# Mutational analysis of a minibinder against a DUF2922 domain-containing protein

The target is a DUF2922 domain-containing protein from Pedobacter.

Target sequence: MKYHFQYVSKTTVRIELIPEDKKEITLIAKLSQGEENNEQLTELFRIGLESYNAGTTLVKTKFMNFPSVALCNYTTSTRTIDNVA

Starting binder sequence: SLASVLAASREPRRTLRRVNREAERMSPQELARDFLFLSDQYDRAVAAGLGPDAGEPGLSPSVLKSALQRLSPLVNRKFDEQRARRRRARAAQ

Predicted structure:
């Protein structure tokens, strides 16, 4: 699974899921028939978020183009990226 | 903000057109932040069991849903345009 990231704010990133093989294409197609709160789909975005900014915790996803594109709101742990307080 | 535009009107259909016009002028980041705020308001209203016309006329669940549906493709378009501009800027260096 490949990811595209676009900055939104210090607590939000736009993530696009890019399938790289037939299994991933089939998975995305299956998820497109399900619910926005699917745990397997949420896990895909959590993995992408970790790649974008390690040590963050996904708070919620808001889909821009379900199931492949979402705004991912997150919290930063206390040490990995300096907070602008 | 788009929430302020929605709240300022009692005519939801006229207000939605104005919301779309204001959104056209915003950066992708600004629009995405406003979209998230409206989405949170909608989700909270649904979780609270509010009817489609409950609450403030410009911020009822039905109006919020209509606004989010109009804004979603615009948010996507603005981010696509930003990516294209950044690719051109890198190619020019």
């Amino acid at each position: 699974m490949k990811y595209h990231f676009q900055y939104v704010s210090k607590t939000t990133v736009r993530i696009e899921l890019i399938p790289e093989d037939k299994k991933e294409i089939t998975l995305i197609a299956k998820l497109s028939q399900g619910e926005e709160n699917n745990e397997q789909l949420t896990e895909l975005f959590r993995i992408g978020l970790e790649s974008y900014n390690a040590g963050t915790t996904l708070v919620k996803t808001k889909f821009m183009n379900f199931p492949s594109v979402a705004l991912c709101n997150y919290t930063t742990s206390t040490r990995t990226i300096d907070n602008v307080a | 903000s788009l929430a302020s535009v929605l709240a300022a009107s009692r005519e939801p259909r006229r207000t939605l057109r104005r919301v779309n016009r204001e959104a056209e002028r915003m950066s992708p980041q600004e629009l995405a932040r406003d979209f998230l705020f409206l989405s949170d308001q909608y989700d909270r209203a649904v979780a609270a069991g509010l009817g489609p016309d409950a609450g403030e006329p410009g911020l009822s669940p039905s109006v919020l849903k209509s606004a989010l549906q109009r804004l979603s493709p615009l948010v996507n378009r603005k981010f696509d345009e930003q990516r294209a501009r950044r690719r051109r800027a890198r190619a020019a260096q």

Nothing here is measured in a laboratory; every structure and effect is a computational prediction.

## The binder helices against the target's strands

The first mutant carries p.Val75Tyr in binder helix 4, where valine rests against the target's Met64. Predicted binding falls sharply. The mutant cannot be placed reliably on the target, which suggests that a site fitted to valine lacks room for a phenol ring. The starting design remains the parent sequence.

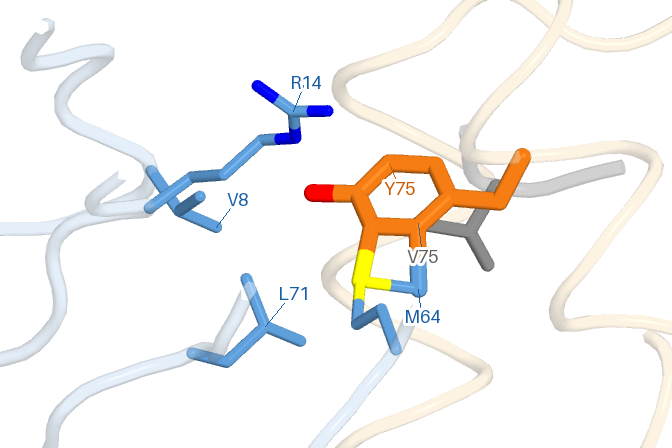
The site of p.Val75Tyr, with the old side chain in gray, the new one in orange, and target residues Val8, Arg14, Met64 and Leu71 in blue. Dashes in these pictures mark polar contacts in a single prediction; some don't hold up in repeat predictions, and the text doesn't count them.

In helix 3, p.Asp40Glu lengthens a side chain that forms a salt bridge with the target's Lys60. For this mutation, the prediction is essentially unchanged binding. Glutamate only grazes Lys60, so this parent sequence apparently depends little on the exact geometry of the pair. Aspartate is retained.

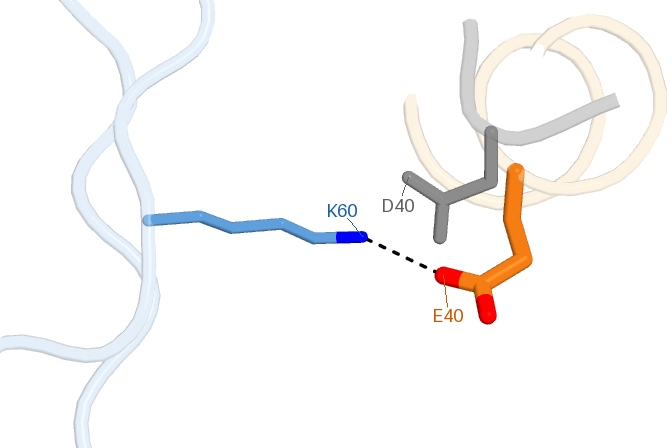
The mutation p.Asp40Glu beside the target's Lys60.

## Helix 3 around position 36

The next mutant combines p.Ala32Val and p.Leu36Asp. The alanine touches the target's Val8 and Leu71, and the leucine its Thr12, Lys62 and Leu71. Under these mutations, modelled binding is worse, and neither is kept. Val32 reaches the target's Met64 and Asp36 makes polar bonds to its Thr12 and Lys62, but binder Asp40 loses its salt bridge. A carboxylate against the target's nonpolar Leu71 may be costly, although the two effects cannot be separated.

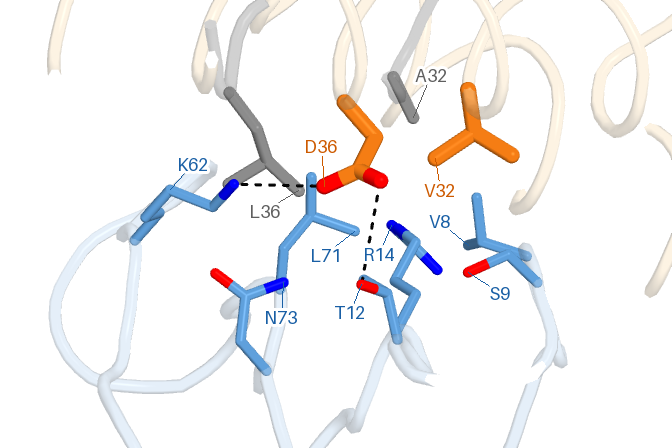
The mutations p.Ala32Val and p.Leu36Asp among target residues including Val8, Thr12, Lys62 and Leu71.

Another pair, p.Leu36Val and p.Arg83Asn, shortens the same leucine and replaces a helix 4 arginine that contacts the target's His4, Gln6 and Glu16. This mutant probably binds much like the parent sequence, which stays in place. Val36 makes only marginal contact, while Asn83 keeps a hydrogen bond to the target's Gln6. Losing the salt bridge to target Glu16 may be offset by relief of repulsion from target Arg14.

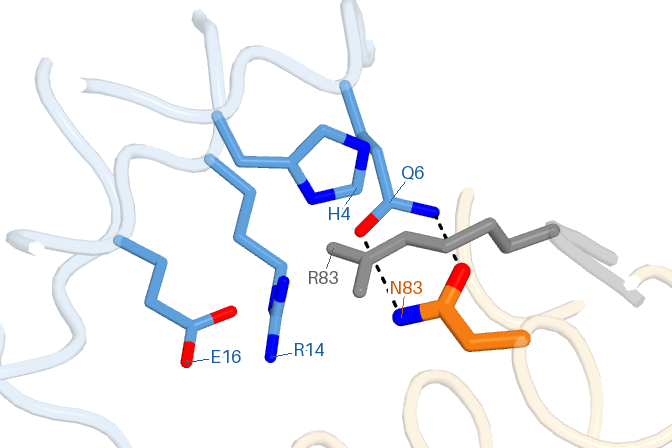
The mutation p.Arg83Asn with the target's His4, Gln6, Arg14 and Glu16.

The mutation p.Leu36His puts an imidazole where leucine meets the target's Thr12, Lys62 and Leu71. Computed binding drops steeply, so leucine stays. Histidine keeps the latter two contacts, while binder Gln29 loses its hold on the target's Tyr7 and Val8. Partly burying a polar ring is a plausible cause.

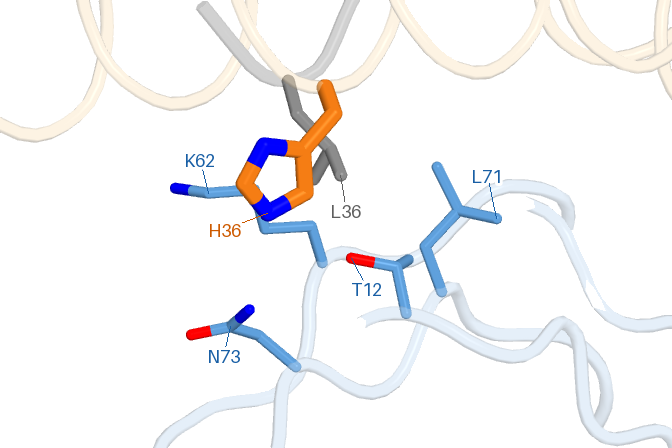
The mutation p.Leu36His facing the target's Thr12, Lys62, Leu71 and Asn73.

Made alone, p.Leu36Val trims the leucine that spans those three target residues. The predicted result is binding comparable to that of the parent sequence, and the mutation is not adopted. Valine retains only the target's Leu71, suggesting that nonpolar character matters more here than leucine's full reach.

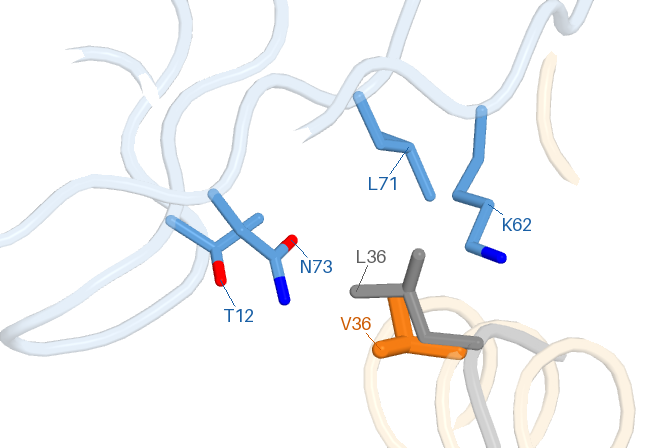
The mutation p.Leu36Val facing the target's Thr12, Lys62, Leu71 and Asn73.

## Position 79 and the surrounding surface

The mutations p.Leu36Met and p.Phe79Trp alter that leucine together with a helix 4 phenylalanine lying on the target's Gln6 and Arg14. With both present, predicted binding is better, and this mutant becomes the parent sequence. Met36 exchanges the target's Thr12 for Lys60. Trp79 keeps the phenylalanine's contacts and adds the target's Val8 and Met64. The broader indole may cover more nonpolar surface, but this mutant alone cannot apportion the gain.

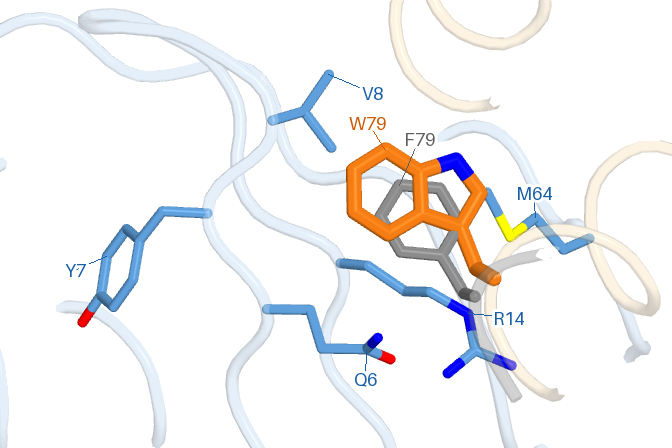
The mutation p.Phe79Trp against the target's Gln6, Tyr7, Val8, Arg14 and Met64.

Next, p.Asn76Arg accompanies the reversion p.Trp79Phe. The asparagine hydrogen-bonds to the target's Arg14 and, like the tryptophan, touches its Met64. Binding is expected to be far looser than in the parent sequence, and the pair is discarded. No dependable arrangement of the complex emerges. A long cation beside target Arg14 could cause repulsion and crowding, compounding the loss of the indole.

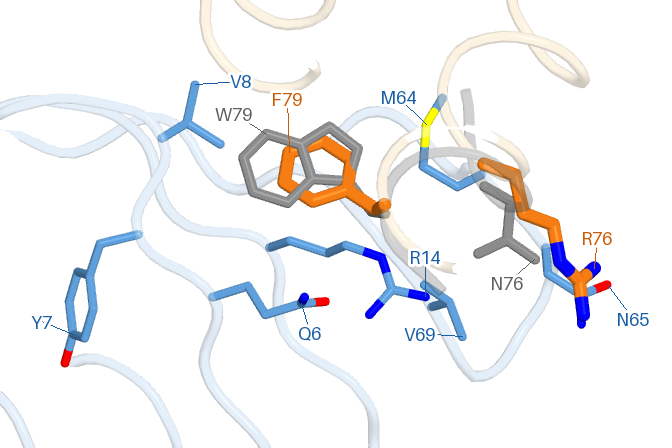
The mutations p.Asn76Arg and p.Trp79Phe near target residues including Gln6, Arg14, Met64 and Asn65.

The pair p.Ser72Ala and p.Trp79Ser removes both a hydroxyl bonded to the backbone of the target's Met64 and the indole spanning its Gln6, Val8, Arg14 and Met64. Modelled binding declines greatly, and neither mutation is retained. Ala72 scarcely reaches the target, and Ser79 contacts only its Gln6 and Arg14. The lost hydrogen bond and lost nonpolar packing may both contribute.

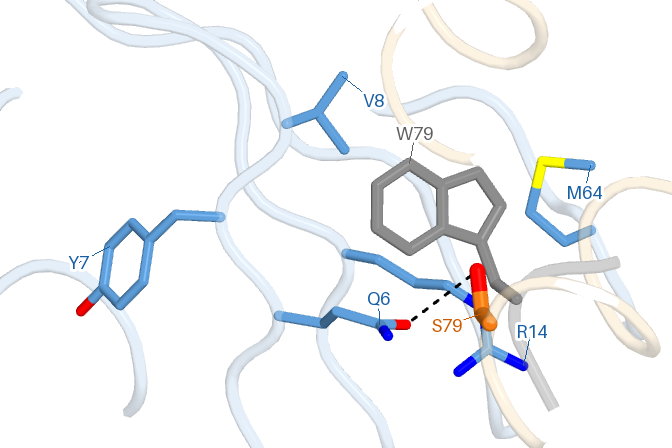
The mutation p.Trp79Ser with the target's Gln6, Tyr7, Val8, Arg14 and Met64.

The single mutation p.Trp79Phe shrinks the ring over those four target residues while leaving binder Met36 intact. The prediction is weakened binding relative to the parent sequence. Phenylalanine holds the target's Gln6 and Arg14 but misses Val8 and Met64. This comparison isolates a benefit of tryptophan, probably its greater reach, and Trp79 is kept.

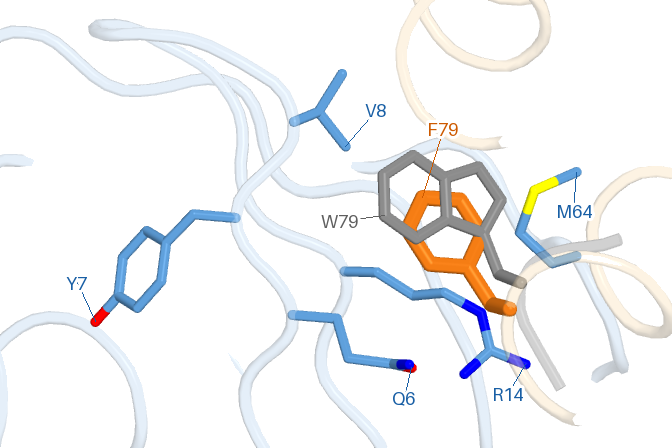
The mutation p.Trp79Phe with the target's Gln6, Tyr7, Val8, Arg14 and Met64.

On helix 3, p.Gln29Arg and p.Ala32Leu enlarge a glutamine that brushes the target's Val8 and an alanine that sits on its Leu71. Under this pair, computed binding is worse, and the parent sequence stands. Arg29 hydrogen-bonds to the backbone of target Val8, and Leu32 also gains contact with that residue. These additions do not explain the decline.

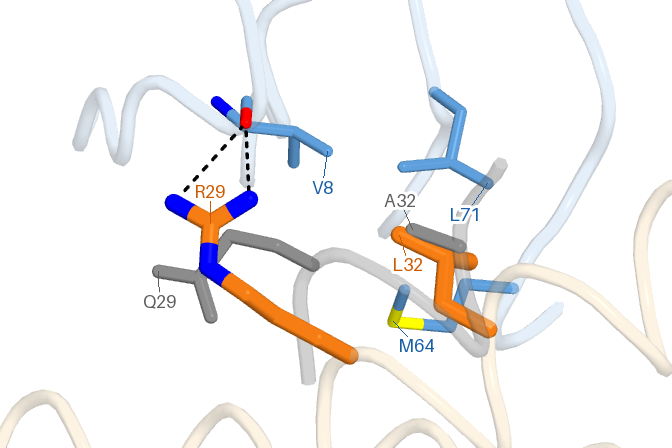
The mutations p.Gln29Arg and p.Ala32Leu beside the target's Val8, Met64 and Leu71.

The mutation p.Ser72Trp replaces the serine bonded to the backbone of the target's Met64. The mutant is probably a much looser binder and is set aside. Its position on the target is uncertain, but an indole seems unlikely to fit where a small hydroxyl approaches the main chain so closely.

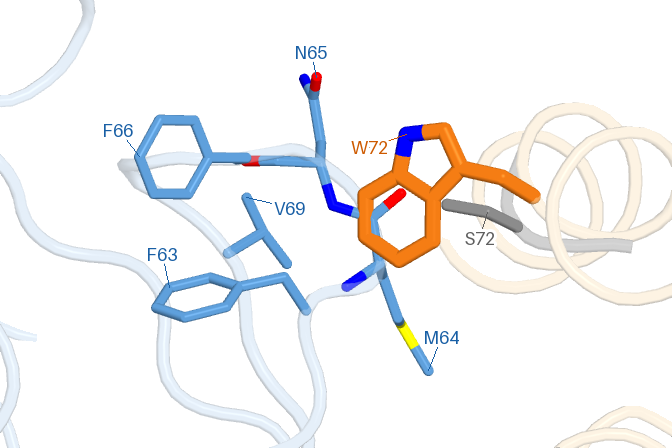
The p.Ser72Trp mutant laid onto the parent sequence's pose, with the target's Phe63, Met64, Asn65, Phe66 and Val69.

## Helix 3 beside the target's lysines

The mutation p.Asp40Lys reverses the charge of an aspartate that now pairs with both Lys60 and Lys62 of the target. Predicted binding goes down markedly, and aspartate stays. No reliable complex is obtained, consistent with two attractions giving way to repulsion among three lysines.

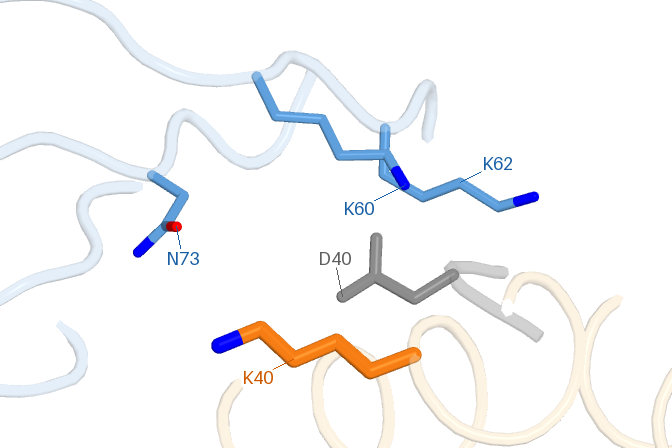
The mutation p.Asp40Lys near the target's Lys60, Lys62 and Asn73.

One helical turn away, p.Met36Trp replaces the methionine lying across the target's Lys60, Lys62 and Leu71. The prediction is improved binding, and this mutant becomes the parent sequence. Tryptophan preserves all three contacts and extends to the target's Asn73, while binder Ala32 and Phe35 settle against target Val8 and Met64, respectively. The indole, broader and more hydrophobic than histidine's ring, plausibly covers the leucine and the aliphatic stems of the lysines.

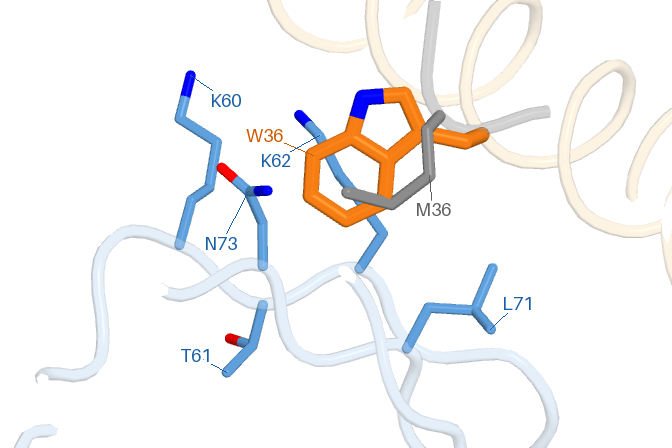
The mutation p.Met36Trp against the target's Lys60, Thr61, Lys62, Leu71 and Asn73.

## Polar and aromatic positions across both helices

The pair p.Asn76Phe and p.Trp79Asn changes an asparagine bonded to the target's Arg14 and Met64 backbone, along with the tryptophan covering its Gln6, Val8, Arg14 and Met64. With these mutations, modelled binding is far worse, and both are rejected. The binder finds no well-defined placement. Phenylalanine cannot supply the side-chain hydrogen bonds, nor asparagine the broad surface, so either change could be responsible.

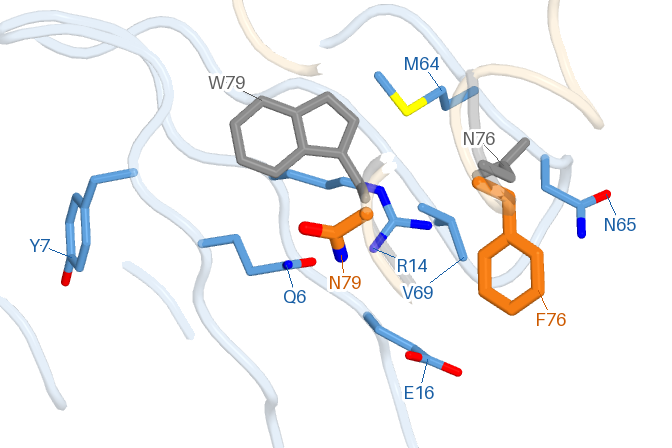
The mutant carrying p.Asn76Phe and p.Trp79Asn laid onto the parent sequence's pose, near target residues including Gln6, Arg14 and Met64.

The mutation p.Asp40Glu recurs, now beside binder Trp36 and with the aspartate bridging the target's Lys60 and Lys62. Binding is expected to be much looser, so aspartate is retained. Both salt bridges survive, but binder Asn76 loses its contacts with target Met64, and binder Ala32 leaves target Leu71. The extra methylene may displace the helices in this more closely fitted interface, although the starting design tolerates it.

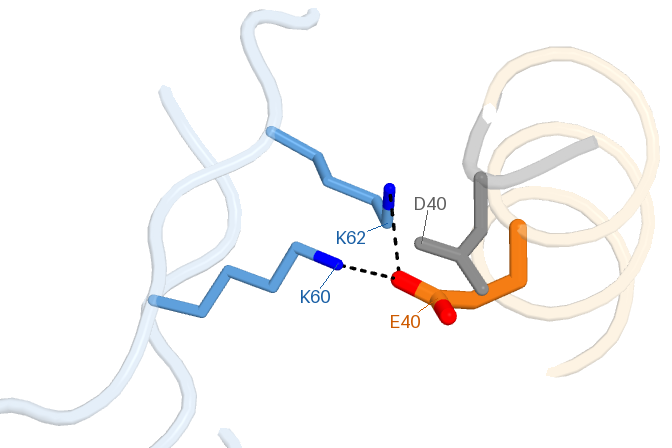
The mutation p.Asp40Glu with the target's Lys60 and Lys62.

With p.Trp79His, a smaller, more polar ring replaces the indole over the target's Gln6, Val8, Arg14 and Met64. Computed binding falls substantially, and tryptophan stays. Histidine contacts target Gln6 and Arg14 but, like phenylalanine and serine, misses Val8 and Met64, again suggesting that this nonpolar patch matters.

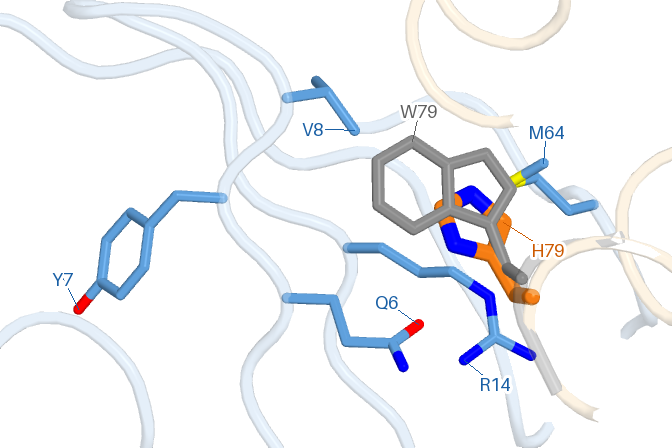
The mutation p.Trp79His against the target's Gln6, Tyr7, Val8, Arg14 and Met64.

The mutation p.Arg83Lys conserves the charge of an arginine that hydrogen-bonds to the target's His4 and lies against His4 and Gln6. The prediction is greatly weakened binding, and arginine is kept. Lysine only skims target Gln6, and binder Asn76 again parts from target Met64. Since asparagine keeps a bond to Gln6 and is tolerated in an earlier double mutant, contact with this target strand may matter more than charge, though the backgrounds differ.

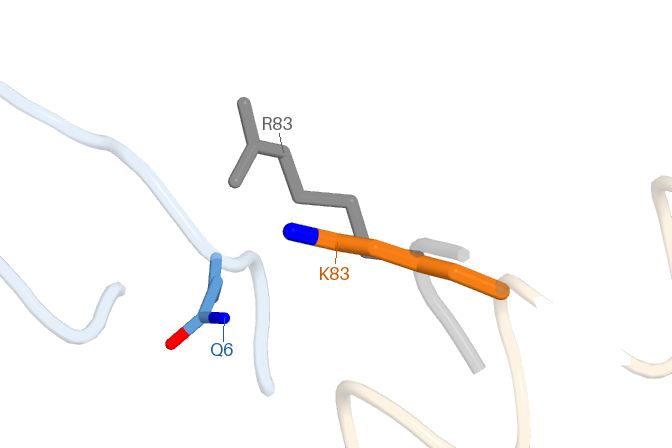
The mutation p.Arg83Lys beside the target's Gln6, with the parent binder laid onto the mutant's pose.

Farther along helix 4, p.Arg87Ala removes an arginine with no persistent target contact. Under this mutation, predicted binding is essentially unaffected, and it is not adopted. Binder Arg83 gains a hydrogen bond to target Gln6, but the alanine also stays clear of the target, so the position probably lies outside the interface.

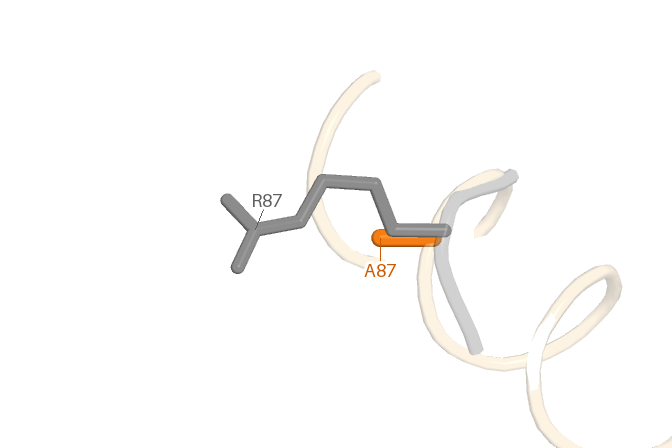
The mutation p.Arg87Ala, with no target residue near enough to be drawn.

## The interface as a whole

The best design differs from the start by p.Leu36Trp and p.Phe79Trp. It is predicted to bind far better, with a confidently modelled interface.

Final binder sequence: SLASVLAASREPRRTLRRVNREAERMSPQELARDFWFLSDQYDRAVAAGLGPDAGEPGLSPSVLKSALQRLSPLVNRKWDEQRARRRRARAAQ

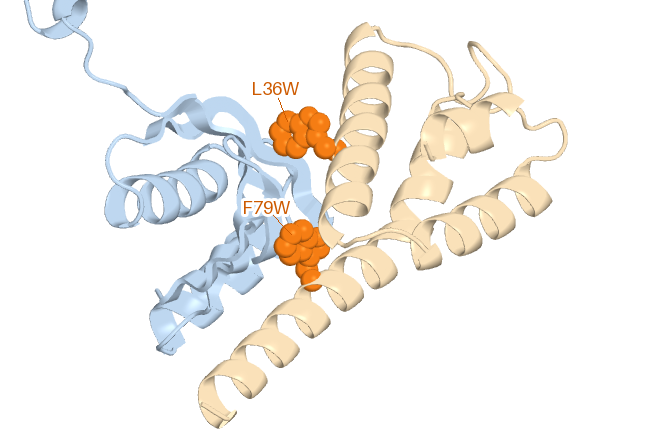
The final complex, with the target in pale blue, the binder in pale orange and the side chains that differ from the start as orange spheres.

The predictions favor two helices laid against the target's strands, each bearing a large hydrophobic ring. Binder Trp36 covers target Lys60, Lys62, Leu71 and Asn73, while binder Trp79 reaches from target Gln6 and Arg14 to Val8 and Met64. Around the target's Met64, they favor compact binder residues: Val75 for packing, and Ser72 and Asn76 for hydrogen bonds to its backbone, although Asn76 is varied only in double mutants. They also favor the short acidic Asp40 opposite the target's lysines, and Arg83 against its His4 and Gln6.

The predictions disfavor bulky rings at binder positions 72 and 75, smaller residues at 79, a positive charge at 40, and histidine or possibly aspartate at 36. Enlarging binder Ala32 is also suspect, on the evidence of double mutants alone. Once both tryptophans are present, even glutamate at 40 or lysine at 83 carries a large predicted cost, so preserving charge does not suffice when side-chain length or shape changes.